A Helical Minibinder for a DUF768 Protein

The target was a DUF768 domain-containing protein from Hyphomicrobiales, and the sequence used may be just one domain of it. Its site was a largely helical surface, with hydrophobic patches set among charged side chains.

Target sequence: MEDAIQIDNRGDFGLWAIEVAKQIVADQGFELARAARDGSEDDVRVAGNALGQAITNAMMEVFDGLTEGVSDQ

Starting binder, 93 residues: DIIEEFRRVLREQLFNAFDYFEELVRGDRPDPDDPEERRRLREFRRRKREAIDRFVDRFVAMDASDDDSTREEFDEIFDDFADEFREIKPLLQ

The predicted pose of the binder on its target:
């Protein structure tokens, strides 16, 4: 179930994006730290790229949800 | 050396993500001509940089695990970072 969030302004996006980023950094940042301890430099690079993609994708999904979830599109 | 790679990668990805955040918040607005608005944008960007650098330094220094005590330390470090963004976000208006 998706919660439709009306867009009040870009300020509301900023608050939601930061909260989503916290969850991703908590989960994927610990994976990156483990890669630094137990893995190789390639593992760190892969985990770091995954972190950046996850944050960027989540910000885009929040933004799209705020802009498109208001309308039927 | 692998710790340096960890720091470099984390820092780079956080800058990329929060540069994207700034772009989404500002949209396609041109750089402001008004001196006060330019000062606010400069201050936001400076404080953003400092907040990311501080978080990266603290997170890299943290001996990461999935223990609850490590999660509490992460929450404190990230909440400081998030609080800074909450304070400076109005500078983007």
């Amino acid at each position: 179930m998706e919660d439709a969030i009306q867009i009040d302004n870009r300020g509301d996006f900023g608050l939601w994006a930061i909260e989503v980023a916290k969850q991703i950094v908590a989960d994927q940042g610990f994976e990156l730290a483990r890669a630094a301890r137990d893995g190789s430099e390639d593992d760190v690079r892969v985990a770091g790229n995954a972190l950046g993609q996850a944050i960027t994708n989540a910000m885009m999904e929040v933004f799209d949800g705020l802009t498109e979830g208001v309308s039927d599109q | 050396d692998i710790i340096e790679e960890f720091r470099r990668v984390l820092r780079e990805q956080l800058f990329n993500a929060f540069d994207y955040f700034e772009e989404l918040v500002r949209g396609d607005r041109p750089d402001p001509d008004d001196p006060e608005e330019r000062r606010r944008l400069r201050e936001f960007r400076r404080r953003k940089r400092e907040a990311i650098d501080r978080f990266v330094d603290r997170f890299v220094a943290m001996d990461a695990s999935d223990d609850d005590s490590t999660r509490e330390e992460f929450d404190e470090i990230f909440d400081d970072f998030a609080d800074e963004f909450r304070e400076i976000k109005p500078l983007l208006q």

Every structure and outcome described here was computed, and none was measured. Each round changed the template, meaning the best binder so far, and was judged against it. Position numbers always refer to the binder.

Round 1 changed F to Q at position 18 and M to S at position 62. The original residues lay against target M59 and F30, respectively. The predicted interface was far less stable, with no reliable pose. Making two hydrophobic contacts polar probably cost packing, and the template was kept.

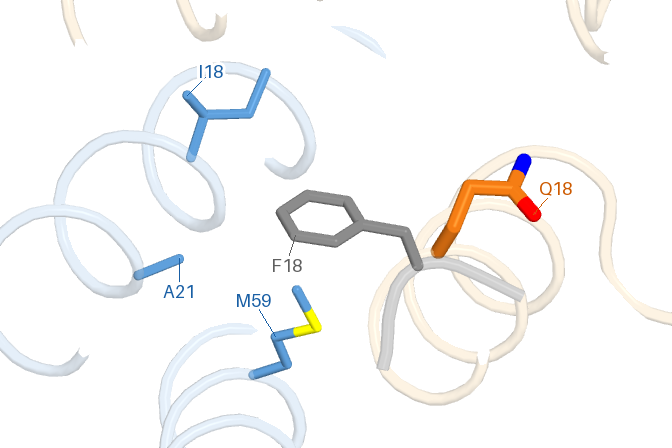
F to Q at position 18, overlaid on the template's pose, with the old side chain gray, the new one orange and target I18, A21 and M59 blue. Only one of the repeated predictions is pictured each time, with dashes for its possible hydrogen bonds; the discussion ignores those that don't recur across predictions.

In round 2 the binder was altered by R to W at position 71, which touched target F30, and F to D at position 78, which covered target A21, K22 and V25. Its modelled grip was greatly loosened, and its placement became uncertain. Burying a carboxylate may have been costly, although the tryptophan could also have contributed.

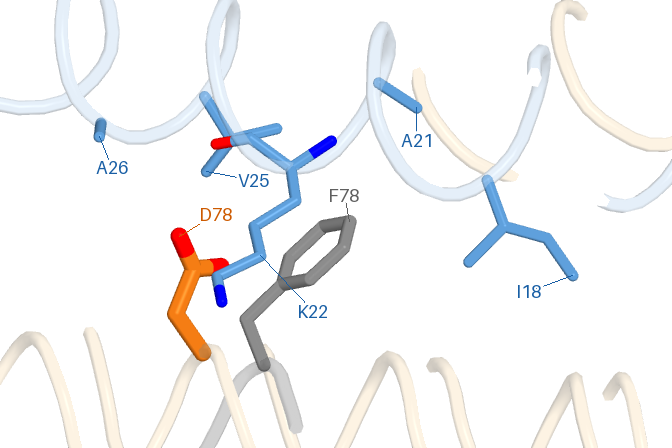
F to D at position 78, near target A21, K22 and V25.

Round 3 changed D to E at position 66, a salt-bridge partner of target R34, and F to M at position 74, which met target V25, A26 and F30. The variant was predicted to be much less able to bind. Both changes preserved the general chemistry, and without a dependable pose the loss went unexplained.

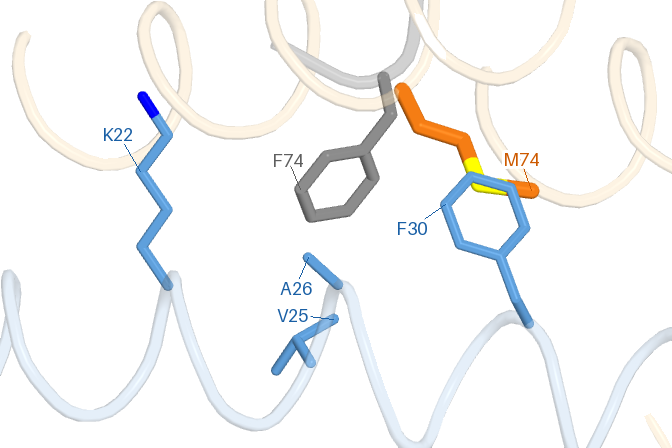
F to M at position 74, overlaid on the template's pose beside target V25, A26 and F30.

Round 4 changed F to M at position 6, which rested on target L32, A33 and A36, and D to W at position 75, which paired with target K22. The modelled interface was about as stable as before, so the template stayed. Binder M6 met target L32, A36 and V44, while binder W75 lay along target K22, Q23 and A26. New packing may have offset the lost salt bridge.

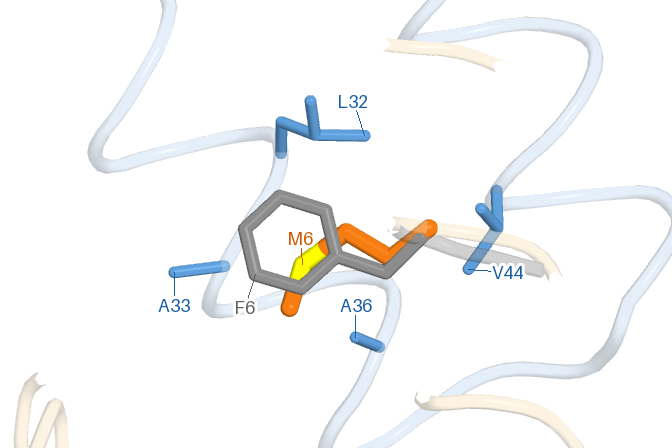
F to M at position 6, among target L32, A33, A36 and V44.

Round 5 changed F to Y at position 18, next to target M59, and T to I at position 70, next to target F30. The computed grip weakened sharply, leaving no trustworthy pose. A hydroxyl may fit poorly in a hydrophobic contact, but its effect could not be separated from that of the isoleucine.

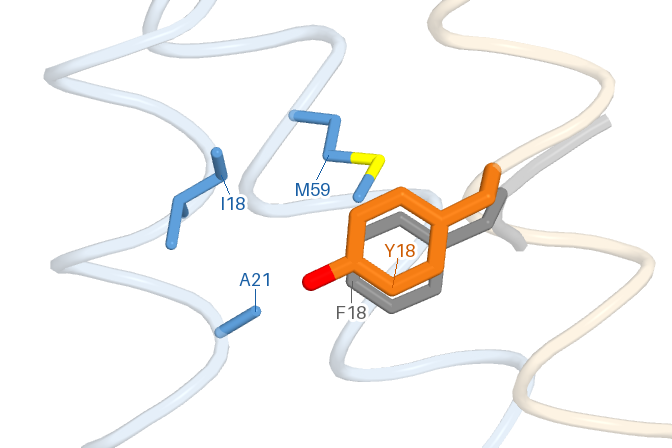
F to Y at position 18, overlaid on the template's pose near target I18, A21 and M59.

Round 6 changed A to Y at position 64, which only grazed target A33 and R37, and F to Y at position 74, which contacted target V25, A26 and F30. This variant was expected to bind far less well and could not be placed with confidence. Either tyrosine might have crowded the interface.

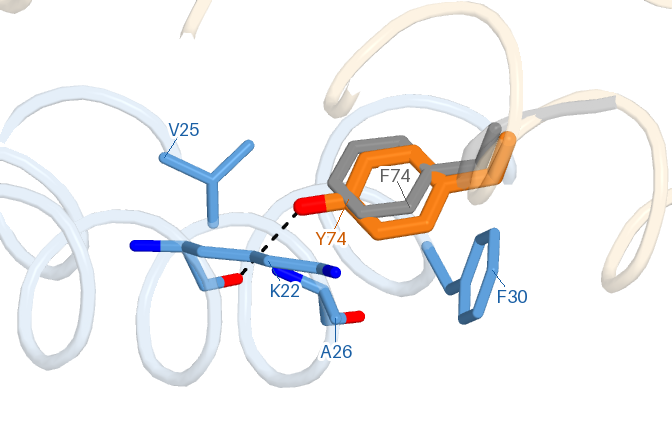
F to Y at position 74, beside target V25, A26 and F30.

Round 7 changed F to W at position 6, over target L32, A33 and A36, and T to W at position 70, against target F30. The predicted interface was much less stable. No clear pose emerged, though one or both indole rings may have been too bulky.

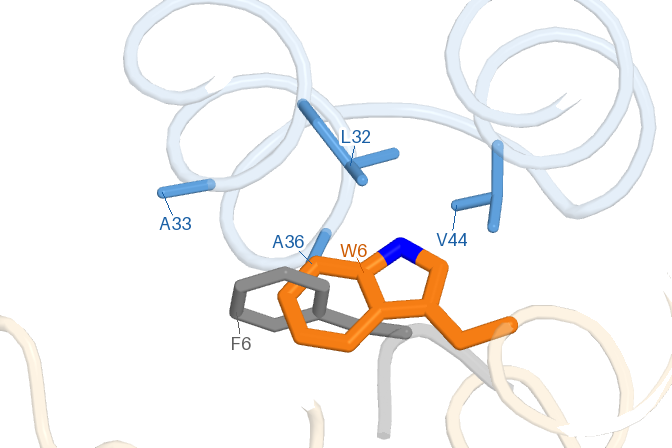
F to W at position 6, near target L32, A33 and A36.

Round 8 combined F to Y at position 74, on target V25, A26 and F30, with R to N at position 86, which scarcely reached target L15. The modelled grip loosened greatly, without a settled pose. Two losses sharing binder Y74 cast suspicion on its hydroxyl, although neither isolated it.

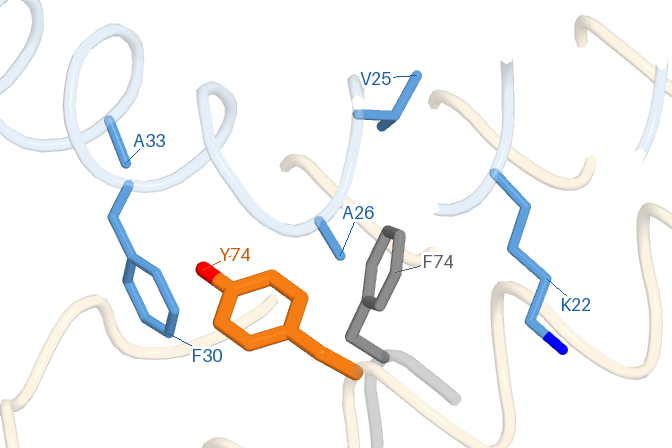
F to Y at position 74, with target V25, A26, F30 and A33.

Round 9 changed F to L at position 21 and L to Y at position 24. The phenylalanine had touched target F13, G14, A17 and M59, while the leucine met target F13 and F63 and made a backbone hydrogen bond with target R10. Predicted binding was far poorer, and the pose was unresolved. This hydrophobic patch may depend on side-chain shape.

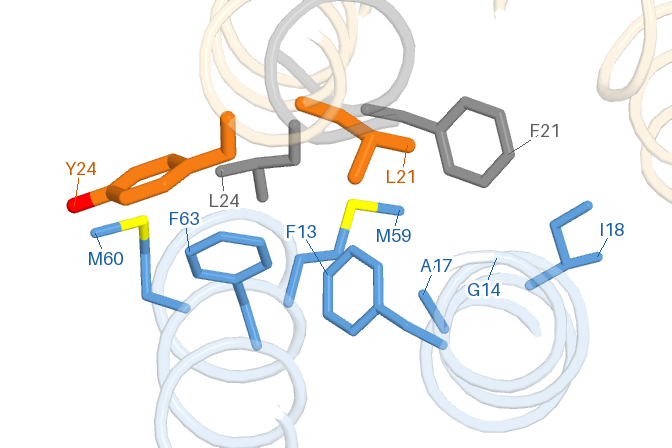
F to L at position 21 and L to Y at position 24, near target F13, M59 and F63.

Round 10 changed A to L at position 17, against target I55, and V to I at position 25, against target F13. The computed interface was far less stable and its geometry unreliable. Both side chains grew, perhaps beyond the room available.

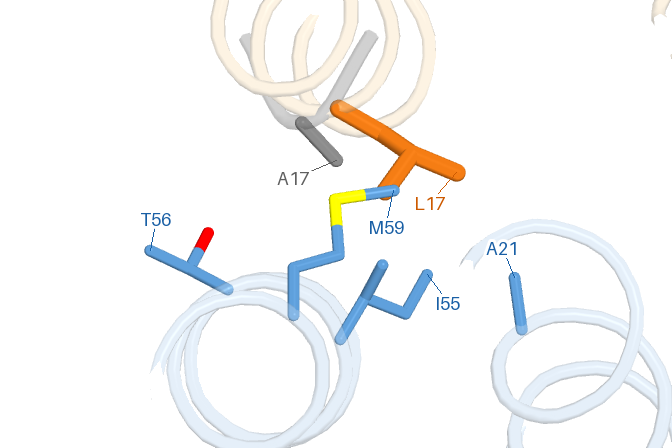
A to L at position 17, overlaid on the template's pose near target I55 and M59.

Round 11 changed Q to V at position 13 and F to T at position 59. The glutamine had lain on target G48, N49 and G52, hydrogen bonding to N49, and the phenylalanine had covered target G29. The predicted grip was much looser, with no credible pose. Valine cannot make that hydrogen bond and threonine covers less surface than a ring, so either could have mattered.

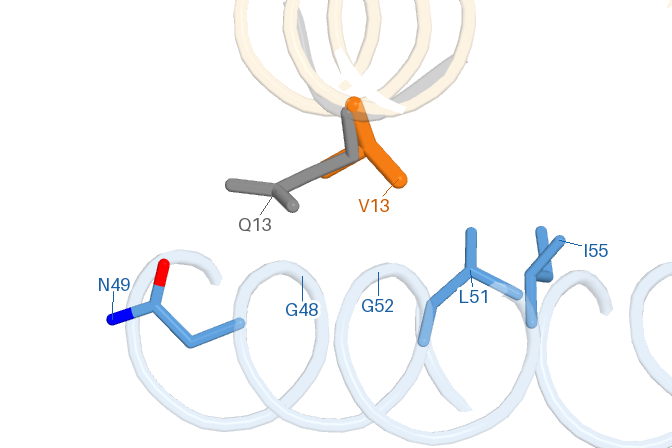
Q to V at position 13, overlaid on the template's pose near target G48, N49 and G52.

Round 12 changed D to S at position 1, near the like charge of target E41, and F to V at position 78, on target A21, K22 and V25. The variant was predicted to be better able to bind and became the template. Binder S1 made a backbone hydrogen bond with target E41, and binder V78 met target K22, V25 and A26. Relief of repulsion may have helped, while valine, unlike the earlier aspartate, kept position 78 hydrophobic.

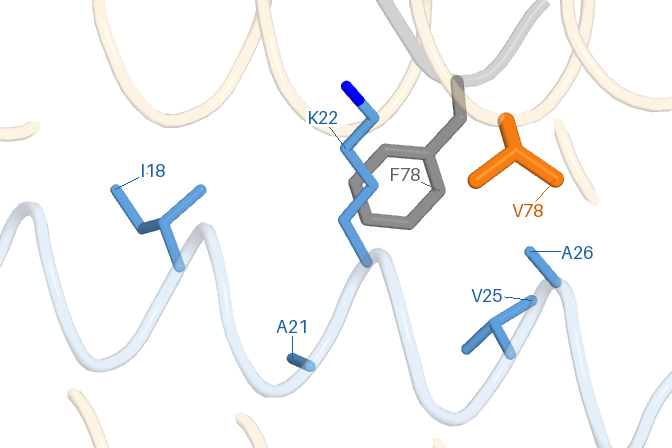
F to V at position 78, beside target K22, V25 and A26.

Round 13 changed A to L at position 17, on target I55, and D to V at position 63, which touched target A33 and held target R37 through a salt bridge and a backbone hydrogen bond. The modelled interface was far less stable, and no firm pose was found. Suspicion fell on binder L17, now common to two losses.

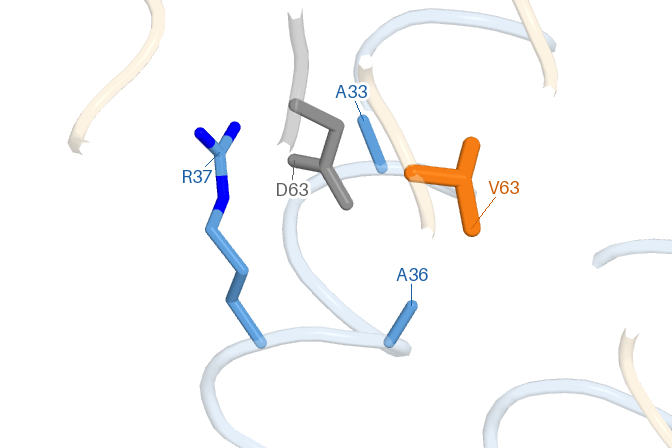
D to V at position 63, near target A33, A36 and R37.

Round 14 changed Y to L at position 20, which contacted target T56, M59 and M60, and S to F at position 69, a loop residue without a consistent target partner. The computed grip tightened, and both changes entered the template. Binder L20 retained target T56 and M60, while binder F69 reached target F30, A33 and R37. The added ring plausibly extended the interface, though the leucine may have shared in the gain.

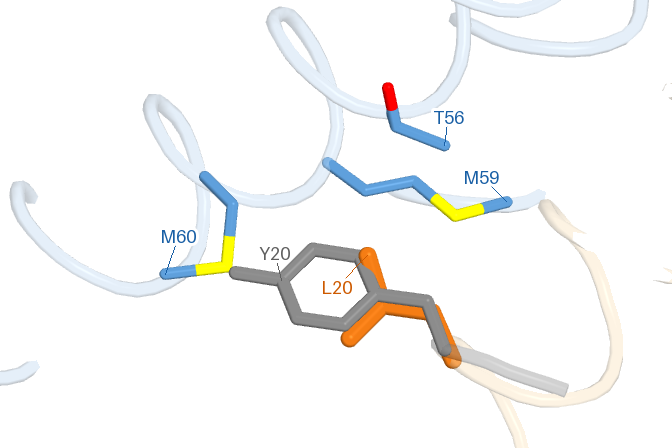
Y to L at position 20, near target T56, M59 and M60.

Round 15 paired A to L at position 17, on target I55, with R to K at position 71. The arginine had touched target F30, hydrogen bonded to the backbone of target A26 and formed a salt bridge with target D27. The variant was expected to be far less able to bind. Binder L17 reached target A21, I55 and M59, but binder Q13 lost target N49, and the lysine lacked the salt bridge. The leucine may have wedged the helices apart, consistent with all its appearances.

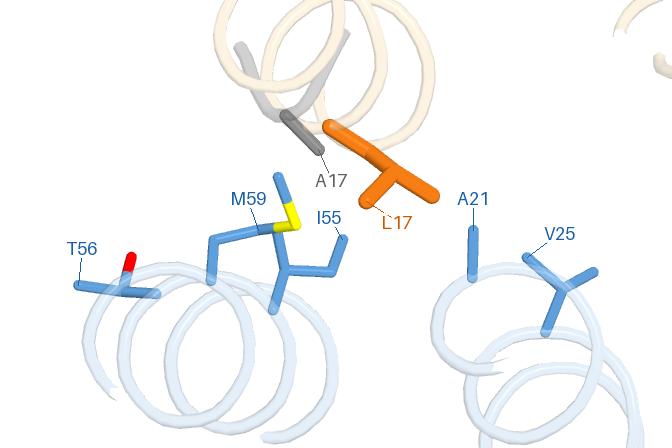
A to L at position 17, among target A21, I55 and M59.

Round 16 changed D to V at position 63, which touched target A33 and formed a salt bridge with target R37, and F to L at position 74, then on target V25, A26, G29 and F30. The predicted interface was more stable, and this variant became the template. Binder V63 kept target A33 and a backbone hydrogen bond with target R37, while binder L74 met target A26 and F30. Neither the salt bridge nor the ring appeared essential, which further implicated binder L17 in round 13.

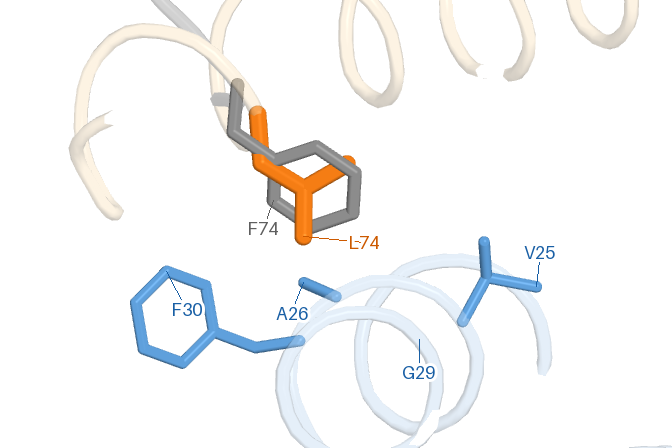
F to L at position 74, beside target V25, A26, G29 and F30.

Round 17 changed L to F at position 14, which brushed target V25 and I55, and F to A at position 69, which lay on target F30, A33 and R37. The modelled grip was greatly loosened, and the template was retained. Binder F14 settled against target V25 and I55, whereas binder A69 only skimmed target R37. Lost loop packing was a likely cause, although the larger residue at position 14 may also have disturbed the fit.

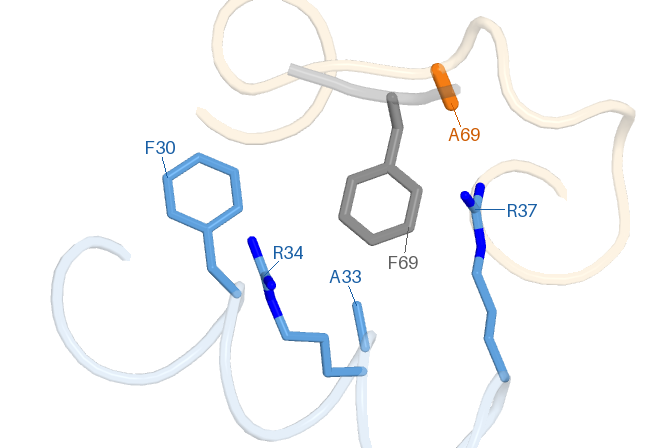
F to A at position 69, near target F30, A33 and R37.

The best design was the round 16 variant, which carried S1, L20, V63, F69, L74 and V78. It had a confidently modelled interface and ranked far above the start in predicted binding.

Final sequence: SIIEEFRRVLREQLFNAFDLFEELVRGDRPDPDDPEERRRLREFRRRKREAIDRFVDRFVAMVASDDDFTREELDEIVDDFADEFREIKPLLQ

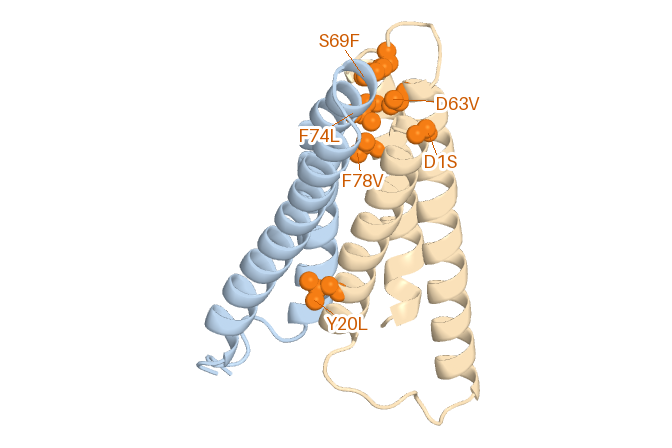
The final complex, with the target pale blue, the binder pale orange and side chains that differ from the start as orange spheres.

Overall, the predictions favored a broad hydrophobic face with carefully sized side chains. The best binder kept phenylalanines at positions 18 and 21 against target M59, at position 6 against target L32 and at position 59 over target G29, and added one at position 69 beside target F30. Aliphatic residues suited positions 20, 24, 63, 74 and 78, and a small alanine suited position 17. Among polar residues, the favored arrangement had a neutral position 1 near target E41, glutamine at position 13 for target N49, and arginine at position 71 for target D27.

Because the changes came in pairs, each preference remained an inference. With that caution, the predictions argued against leucine at position 17, polar groups at position 18, tyrosine or methionine at position 74, aspartate at position 78, larger residues at position 70, and removal of the ring at position 69.